# Fitting a minibinder to a viral tail protein

How does a helical binder grip a surface made largely of β-strands, where greasy side chains lie among polar groups? Burying the former can help, while covering the latter without a hydrogen-bond partner carries a cost. Our target is a tail protein from a viral metagenome, possibly a single domain of it.

Target sequence: MSLYFNWTTSNIVAATSTTVGVEADLGENCDFVQVILPALNSCTISVQVSDQSSGTFQALGSSITTATTTGAYSTMFKLGGYRYIKIICSAAQSNATIKVRGMKI

Starting binder, 92 residues: SIHKEVANAQENELKSTDEAIKLLEKLVKEYSGEDKKIAEKILKALKKADSKGSYREARNIIRDILLKESDKLSNYVMAAYATAYSLANKLQ

In silico complex, binder last:
Amino acid sequence: MSLYFNWTTSNIVAATSTTVGVEADLGENCDFVQVILPALNSCTISVQVSDQSSGTFQALGSSITTATTTGAYSTMFKLGGYRYIKIICSAAQSNATIKVRGMKI
Amino acid sequence: SIHKEVANAQENELKSTDEAIKLLEKLVKEYSGEDKKIAEKILKALKKADSKGSYREARNIIRDILLKESDKLSNYVMAAYATAYSLANKLQ
């Protein structure tokens, strides 16, 4: 069984406050999501999840990482069995590519 | 930085236990508390697996850590342990 699914993105579009990434399809209900962060303005990173494409997204409670990065920073969030995610930046960002990949164990 | 090395390991996959051991040794040096203790546990398991030529036990130890102890770990360190798990799982 594959532990990793395909790399995809939850790209962010520039915003003046909280910046929300594009919905990413992990390909399957995953236990974890692996995240590679680009250079970002200082912020917290969180994940919203859904079991349905374009459905209702919900916050993962205490699933938060603080990010001030120079790029190519690795992190991971426990999902508890979700397929669709959005990466949330707590602060204004420029356009950025945030790479994500699901993991099922 | 260790974060960049882990990102590379996630994108390109670890090729050998030597690579995993070197990465985990850096974690032991840079981290403390539960992150360090668990890195040492994984290191011990991988070195034992190399000596035995069998990786099933190491794979199971890391899997249990990711499933049962991840709440005790920093998010950044969990990514490193996941790359070690993927390697041990391939080698078993």
């Amino acid at each position: 069984m594959s532990l990793y699914f395909n790399w995809t993105t939850s790209n962010i579009v520039a915003a003046t406050s909280t910046t929300v990434g594009v919905e990413a399809d992990l390909g399957e209900n995953c236990d974890f999501v692996q995240v590679i962060l680009p250079a970002l303005n200082s912020c917290t990173i969180s994940v919203q999840v859904s079991d349905q494409s374009s459905g209702t997204f919900q916050a993962l409670g205490s699933s938060i990482t603080t990010a001030t990065t120079t790029g190519a920073y690795s992190t991971m969030f426990k999902l508890g069995g979700y397929r669709y995610i959005k990466i949330i930046c707590s602060a204004a960002q420029s356009n950025a590519t945030i790479k994500v990949r699901g993991m099922k164990i | 930085s260790i974060h960049k090395e882990v990102a590379n390991a996630q994108e390109n996959e670890l090729k050998s236990t030597d690579e995993a051991i070197k990465l985990l040794e850096k974690l032991v040096k840079e981290y403390s508390g539960e992150d360090k203790k668990i890195a040492e546990k994984i290191l011990k398991a991988l070195k034992k697996a190399d000596s035995k030529g069998s990786y099933r036990e190491a794979r199971n130890i890391i899997r249990d850590i990711l499933l049962k102890e991840s709440d005790k770990l920093s998010n950044y360190v969990m990514a490193a342990y996941a790359t070690a798990y993927s390697l041990a799982n391939k080698l078993q």

Every structure and binding outcome here is a computational prediction, with nothing measured. Each round alters the working design, the best so far, and substitutions carry forward only where stated. Binder residues go by position; letter-and-number names always belong to the target.

## 1. Positions 66 and 75

Problem: Position 66 touches the target's F32 and I105, and position 75 hydrogen-bonds to the M76 backbone. With L to F at position 66 and N to S at position 75, is binding expected to rise, fall or hold?

Solution: It is likely to fall. Serine keeps the bonds, and phenylalanine adds M76 and M103. The ring may be too bulky, but neither substitution is isolated.

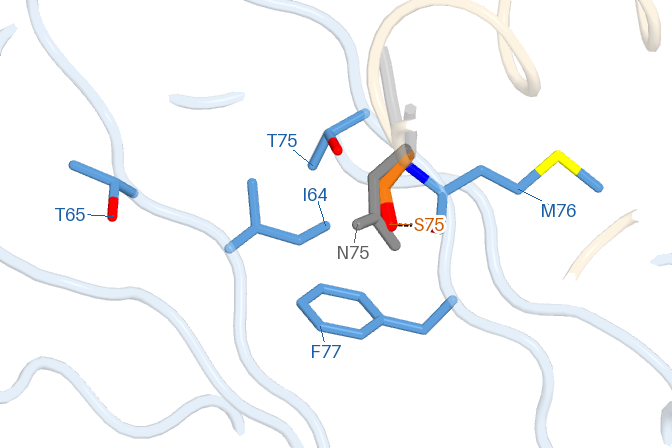
N to S at position 75 near T75 and M76, with the old side chain gray, the new orange and target residues blue. The close-ups each come from a single predicted structure, whose polar contacts are dashed; the text follows the consensus of the predictions, so the two can differ.

## 2. Positions 66 and 76

Problem: Position 66 meets F32 and I105, and position 76 leans against Y73. Are L to N at position 66 and Y to D at position 76 likely to reinforce the interaction?

Solution: No, it is predicted to be severely undermined. Asparagine loses F32, while aspartate hydrogen-bonds to Y73 and T75. Those bonds probably cannot repay the lost hydrophobic burial.

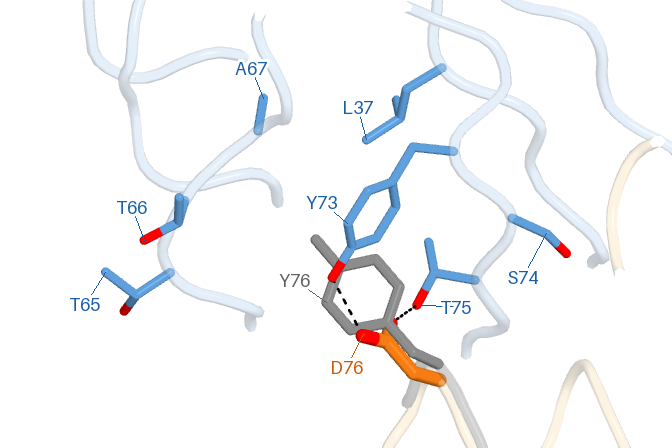
Y to D at position 76, near Y73 and T75.

## 3. Positions 79 and 82

Problem: Position 79 touches T75; position 82 touches M76 and M103 and bonds through its backbone to Y4. If you tried A to V at both, what would you anticipate?

Solution: A large predicted decline. Position 79 adds S74 and M76, and position 82 presses against Y4, but position 11 loses W7 and I36. The added bulk may shift the binder's seating.

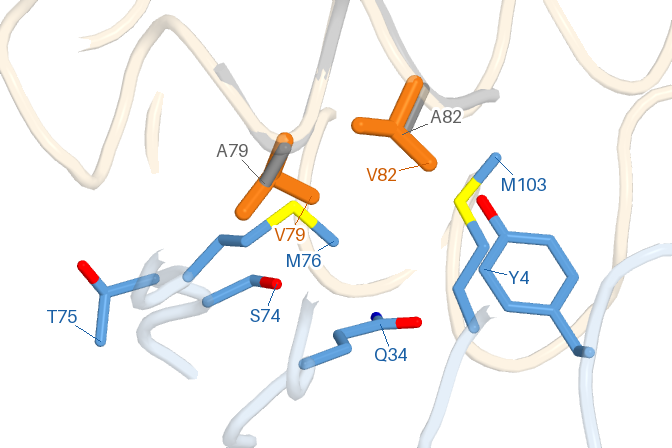
A to V at positions 79 and 82, near Y4, T75 and M76.

## 4. Position 86

Problem: This serine rests against Y4. Should we expect S to G at position 86 to boost binding?

Solution: No, expect no real change. Glycine only grazes L3 and Y4, so the serine side chain seems dispensable.

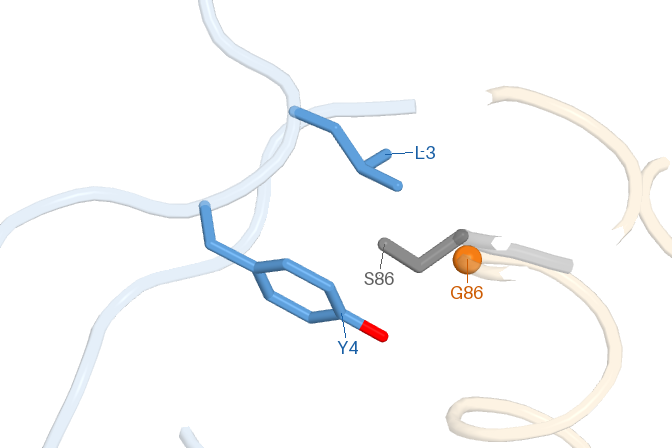
S to G at position 86, near L3 and Y4.

## 5. Positions 63 and 89

Problem: Position 63 brushes I105, and position 89 touches L3. With R to L at position 63 and N to Q at position 89, is binding expected to rise, fall or hold?

Solution: It is likely to fall sharply. Leucine settles against I105 and glutamine keeps L3, while position 85 loses I105. Arginine may suit that spot better because I105 ends the modelled chain, with a carboxylate.

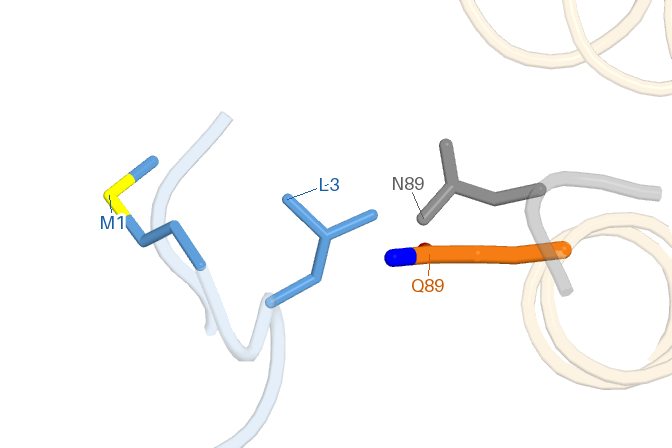
N to Q at position 89, near M1 and L3.

## 6. Position 82

Problem: This alanine contacts M76 and M103. Is A to G at position 82 likely to reinforce the interaction?

Solution: No, it is likely left as is. Glycine gives up both contacts but keeps the backbone bond to Y4, suggesting that the methyl group contributes little.

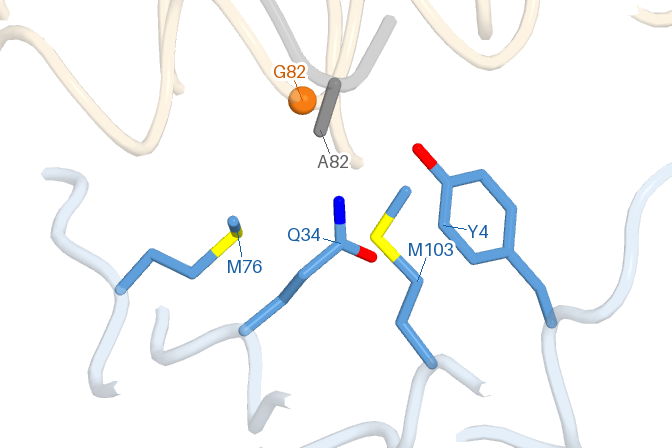
A to G at position 82, near Y4, M76 and M103.

## 7. Positions 7 and 89

Problem: Position 7 touches I36, and position 89 touches L3. If you tried A to D at position 7 and N to V at position 89, what would you anticipate?

Solution: A predicted decline. Valine keeps L3. Aspartate leaves I36, meets Y73 and hydrogen-bonds to S74, while position 3 loses Y73. Burying a charge may be costly, though either substitution could be responsible.

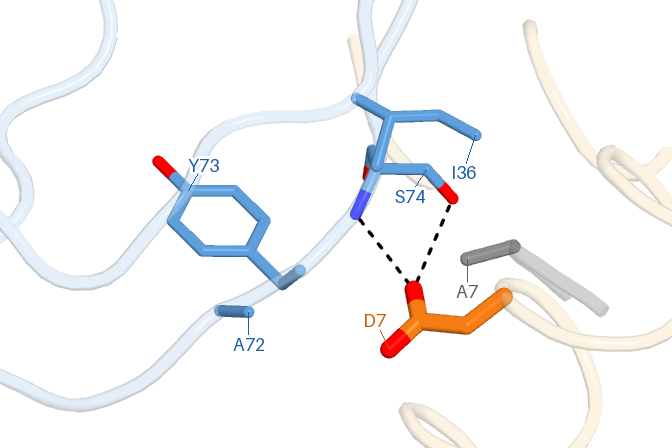
A to D at position 7, near I36, Y73 and S74.

## 8. Position 82

Problem: The alanine lies against M76 and M103. Should we expect A to Q at position 82 to boost binding?

Solution: No, expect a decline. Glutamine keeps both methionines, leans on Y4 and hydrogen-bonds to Q34. Since glycine is tolerated, crowding is a plausible cause.

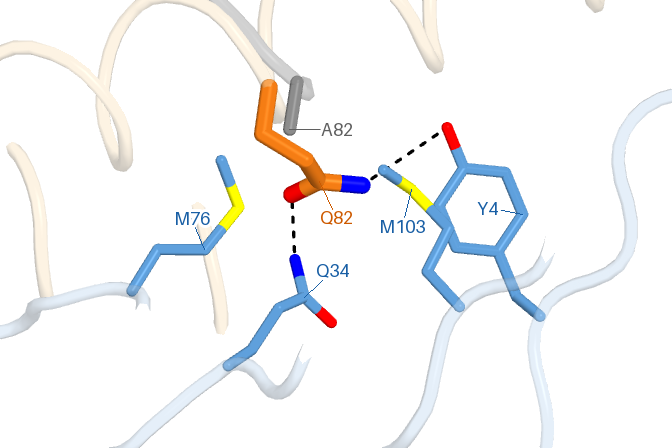
A to Q at position 82, near Q34, M76 and M103.

## 9. Position 85

Problem: This tyrosine covers L3, M103 and I105. With Y to N at position 85, is binding expected to rise, fall or hold?

Solution: It is likely to fall. Asparagine exchanges those contacts for a hydrogen bond to Y4. Even with a new salt bridge from position 13 to R101, the ring's hydrophobic cover appears to be missed.

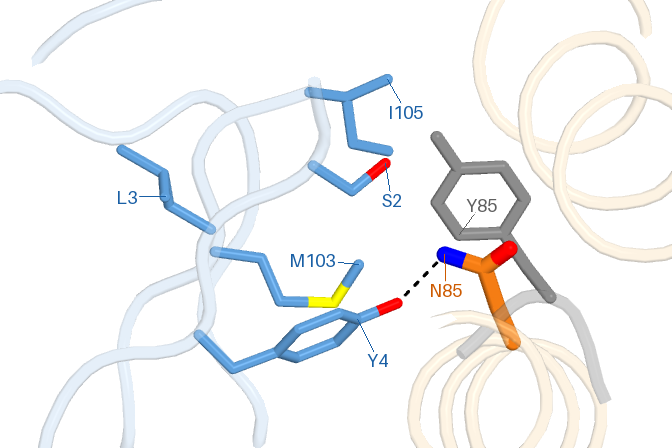
Y to N at position 85, near L3, M103 and I105.

## 10. Position 79

Problem: This alanine touches T75. Is A to V at position 79, by itself, likely to reinforce the interaction?

Solution: No, it is likely left as is, although valine also reaches S74 and M76. Round 3's decline therefore points to valine at position 82, alone or in combination.

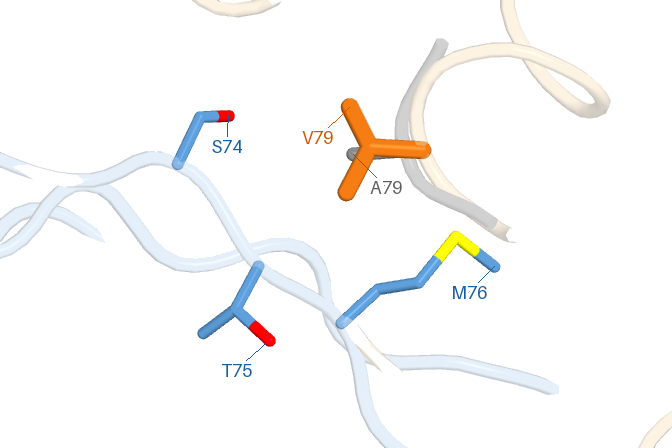
A to V at position 79, near S74, T75 and M76.

## 11. Positions 3 and 63

Problem: Position 3 meets Y73, and position 63 skims I105. If you tried H to M at position 3 and R to L at position 63, what would you anticipate?

Solution: A large predicted decline. Methionine keeps Y73 and leucine contacts I105, but position 11 loses W7 and I36, and position 82 loses M103. Leucine at position 63, shared with round 5, is a suspect without being isolated.

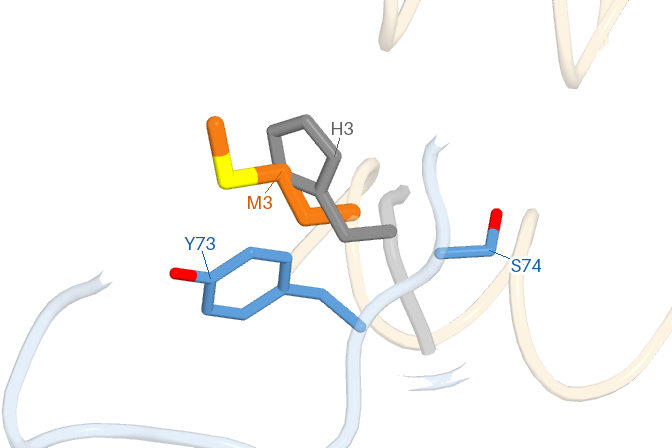
H to M at position 3, near Y73 and S74.

## 12. Position 76

Problem: This tyrosine lies against Y73. Should we expect Y to L at position 76 to boost binding?

Solution: No, expect about the same. Leucine touches S74 instead, so an aromatic ring seems unnecessary.

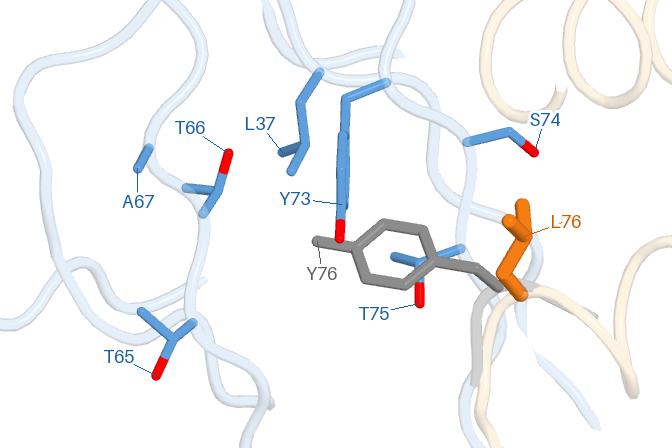
Y to L at position 76, near Y73 and S74.

## 13. Positions 3 and 66

Problem: Position 3 touches Y73, and position 66 touches F32 and I105. With H to V at position 3 and L to V at position 66, is binding expected to rise, fall or hold?

Solution: It is likely to fall steeply. Position 3 keeps Y73, but position 66 loses F32 and scarcely reaches I105. Valine may be too short there, and its branching suits helices poorly.

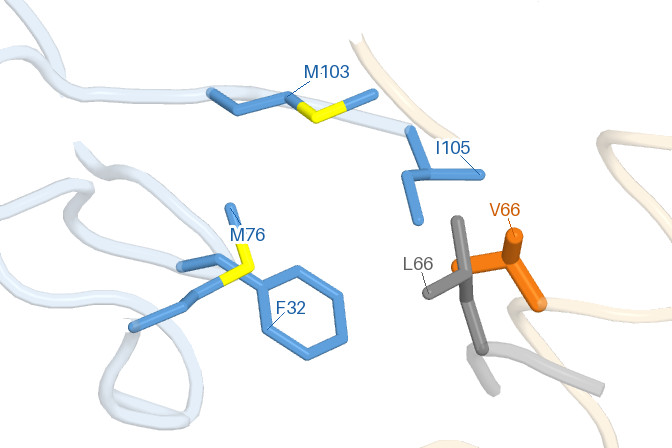
L to V at position 66, near F32 and I105.

## 14. Positions 66 and 75

Problem: Position 66 contacts F32 and I105, while position 75 bonds to M76. Are L to I at position 66 and N to L at position 75 likely to reinforce the interaction?

Solution: No, it is predicted to be badly undermined. Isoleucine keeps its partners, but position 75 trades its hydrogen bonds for contact with T65. Leaving the M76 backbone unpaired is a plausible cause.

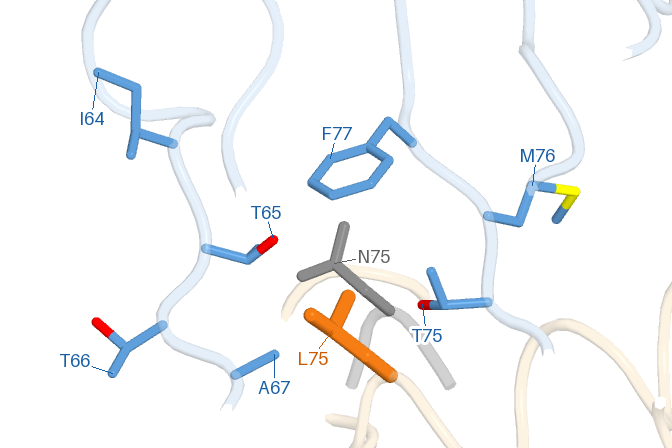
N to L at position 75, near T65 and M76.

## 15. Position 7

Problem: This alanine contacts I36. If you tried A to V at position 7, what would you anticipate?

Solution: A predicted improvement, and it enters the working design. Valine keeps I36 and adds A72, Y73 and S74, probably filling spare room without burying a charge. Position 11 loses W7, as in many rounds of differing outcome, so that contact seems unimportant.

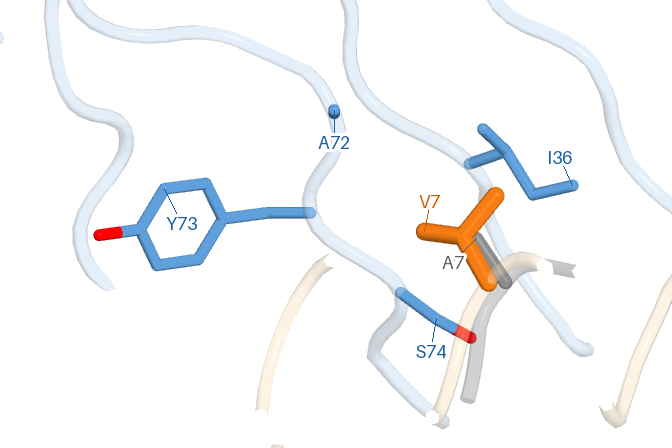
A to V at position 7, near I36, A72, Y73 and S74.

## 16. Positions 10 and 86

Problem: In the working design, position 10 hydrogen-bonds to Q34 and R101, and position 86 touches Y4. Should we expect Q to M at position 10 and S to G at position 86 to boost binding?

Solution: Yes, a boost is likely, and both carry forward. Methionine nestles against W7, Q34 and S74, keeping the backbone bond to R101, and position 67 gains F32. Glycine, again hardly in contact, was neutral alone, so methionine's flexible, greasy chain probably supplies the gain.

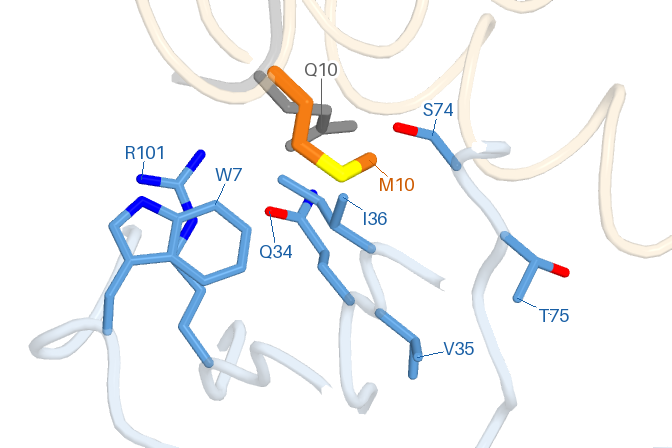
Q to M at position 10, near W7, Q34, S74 and R101.

## 17. Position 89

Problem: This asparagine now only brushes L3. With N to S at position 89, is binding expected to rise, fall or hold?

Solution: It is likely to fall. Serine makes no lasting contact, and positions 10 and 79 lose S74. The contacts do not explain why so peripheral a substitution matters.

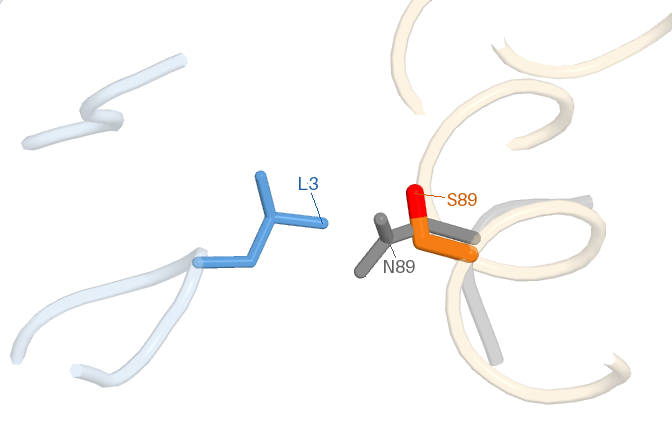
N to S at position 89, near L3.

## 18. Positions 76 and 82

Problem: Position 76 now spans Y73, S74 and T75, while position 82 meets Y4, M76 and M103. Are Y to F at position 76 and A to G at position 82 likely to reinforce the interaction?

Solution: No, it is likely left as is. Phenylalanine keeps only Y73, and glycine merely grazes its neighbours. Both positions again appear to tolerate trimming.

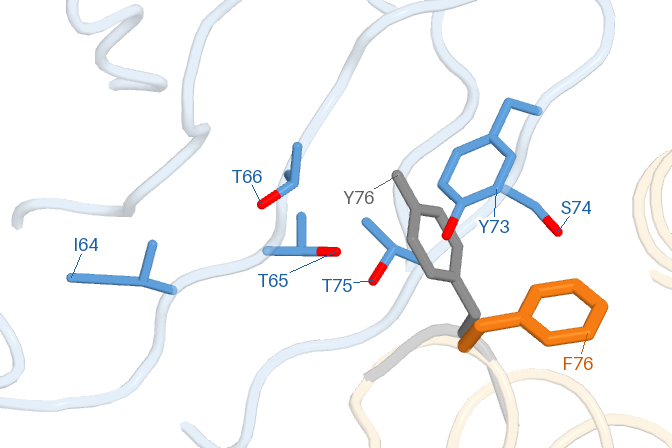
Y to F at position 76, near Y73, S74 and T75.

## 19. Positions 10 and 82

Problem: Position 10 touches W7, Q34 and S74, and position 82 touches M76 and M103. If you tried M to A at position 10 and A to L at position 82, what would you anticipate?

Solution: A large predicted decline. Alanine retains only W7, leucine reaches F32, and position 75 loses its backbone-to-backbone bond with M76. A gap at one site and crowding at the other may both contribute.

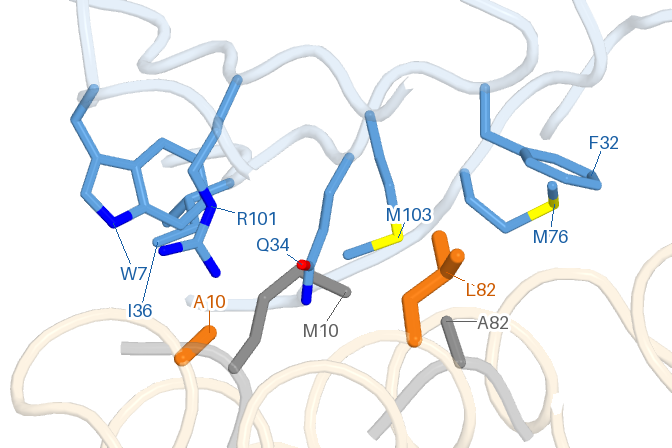
M to A at position 10 and A to L at position 82, near W7, Q34 and M76.

## What this target wants

The best design comes from round 16, with valine at position 7, methionine at position 10 and glycine at position 86. It is predicted to bind better than the start, with a confidently modelled interface.

Final sequence: SIHKEVVNAMENELKSTDEAIKLLEKLVKEYSGEDKKIAEKILKALKKADSKGSYREARNIIRDILLKESDKLSNYVMAAYATAYGLANKLQ

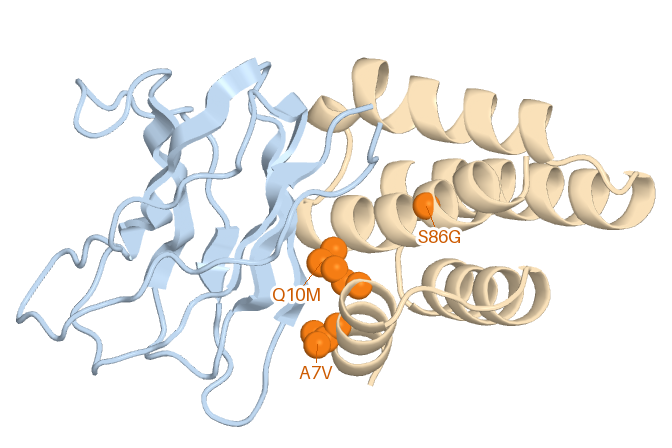
The final complex, with the target pale blue, the binder pale orange and side chains that differ from the start as orange spheres.

The predictions favor hydrophobic filling from the first helix: valine at position 7 beside Y73 and S74, and methionine at position 10 against W7 and Q34. They also favor tyrosine at position 85 over L3, M103 and I105, and asparagine at position 89.

Paired substitutions suggest, less firmly, keeping leucine at position 66 against F32 and I105, a small polar residue at position 75 to bond with the M76 backbone, histidine at position 3, and arginine at position 63, which finally hydrogen-bonds to the I105 backbone. Position 76 accepts leucine or phenylalanine, position 79 valine, and position 86 glycine.

The predictions disfavor anything larger than alanine at position 82, and trading hydrophobic cover for new hydrogen bonds. Extra contacts seem to help only where there is room for them.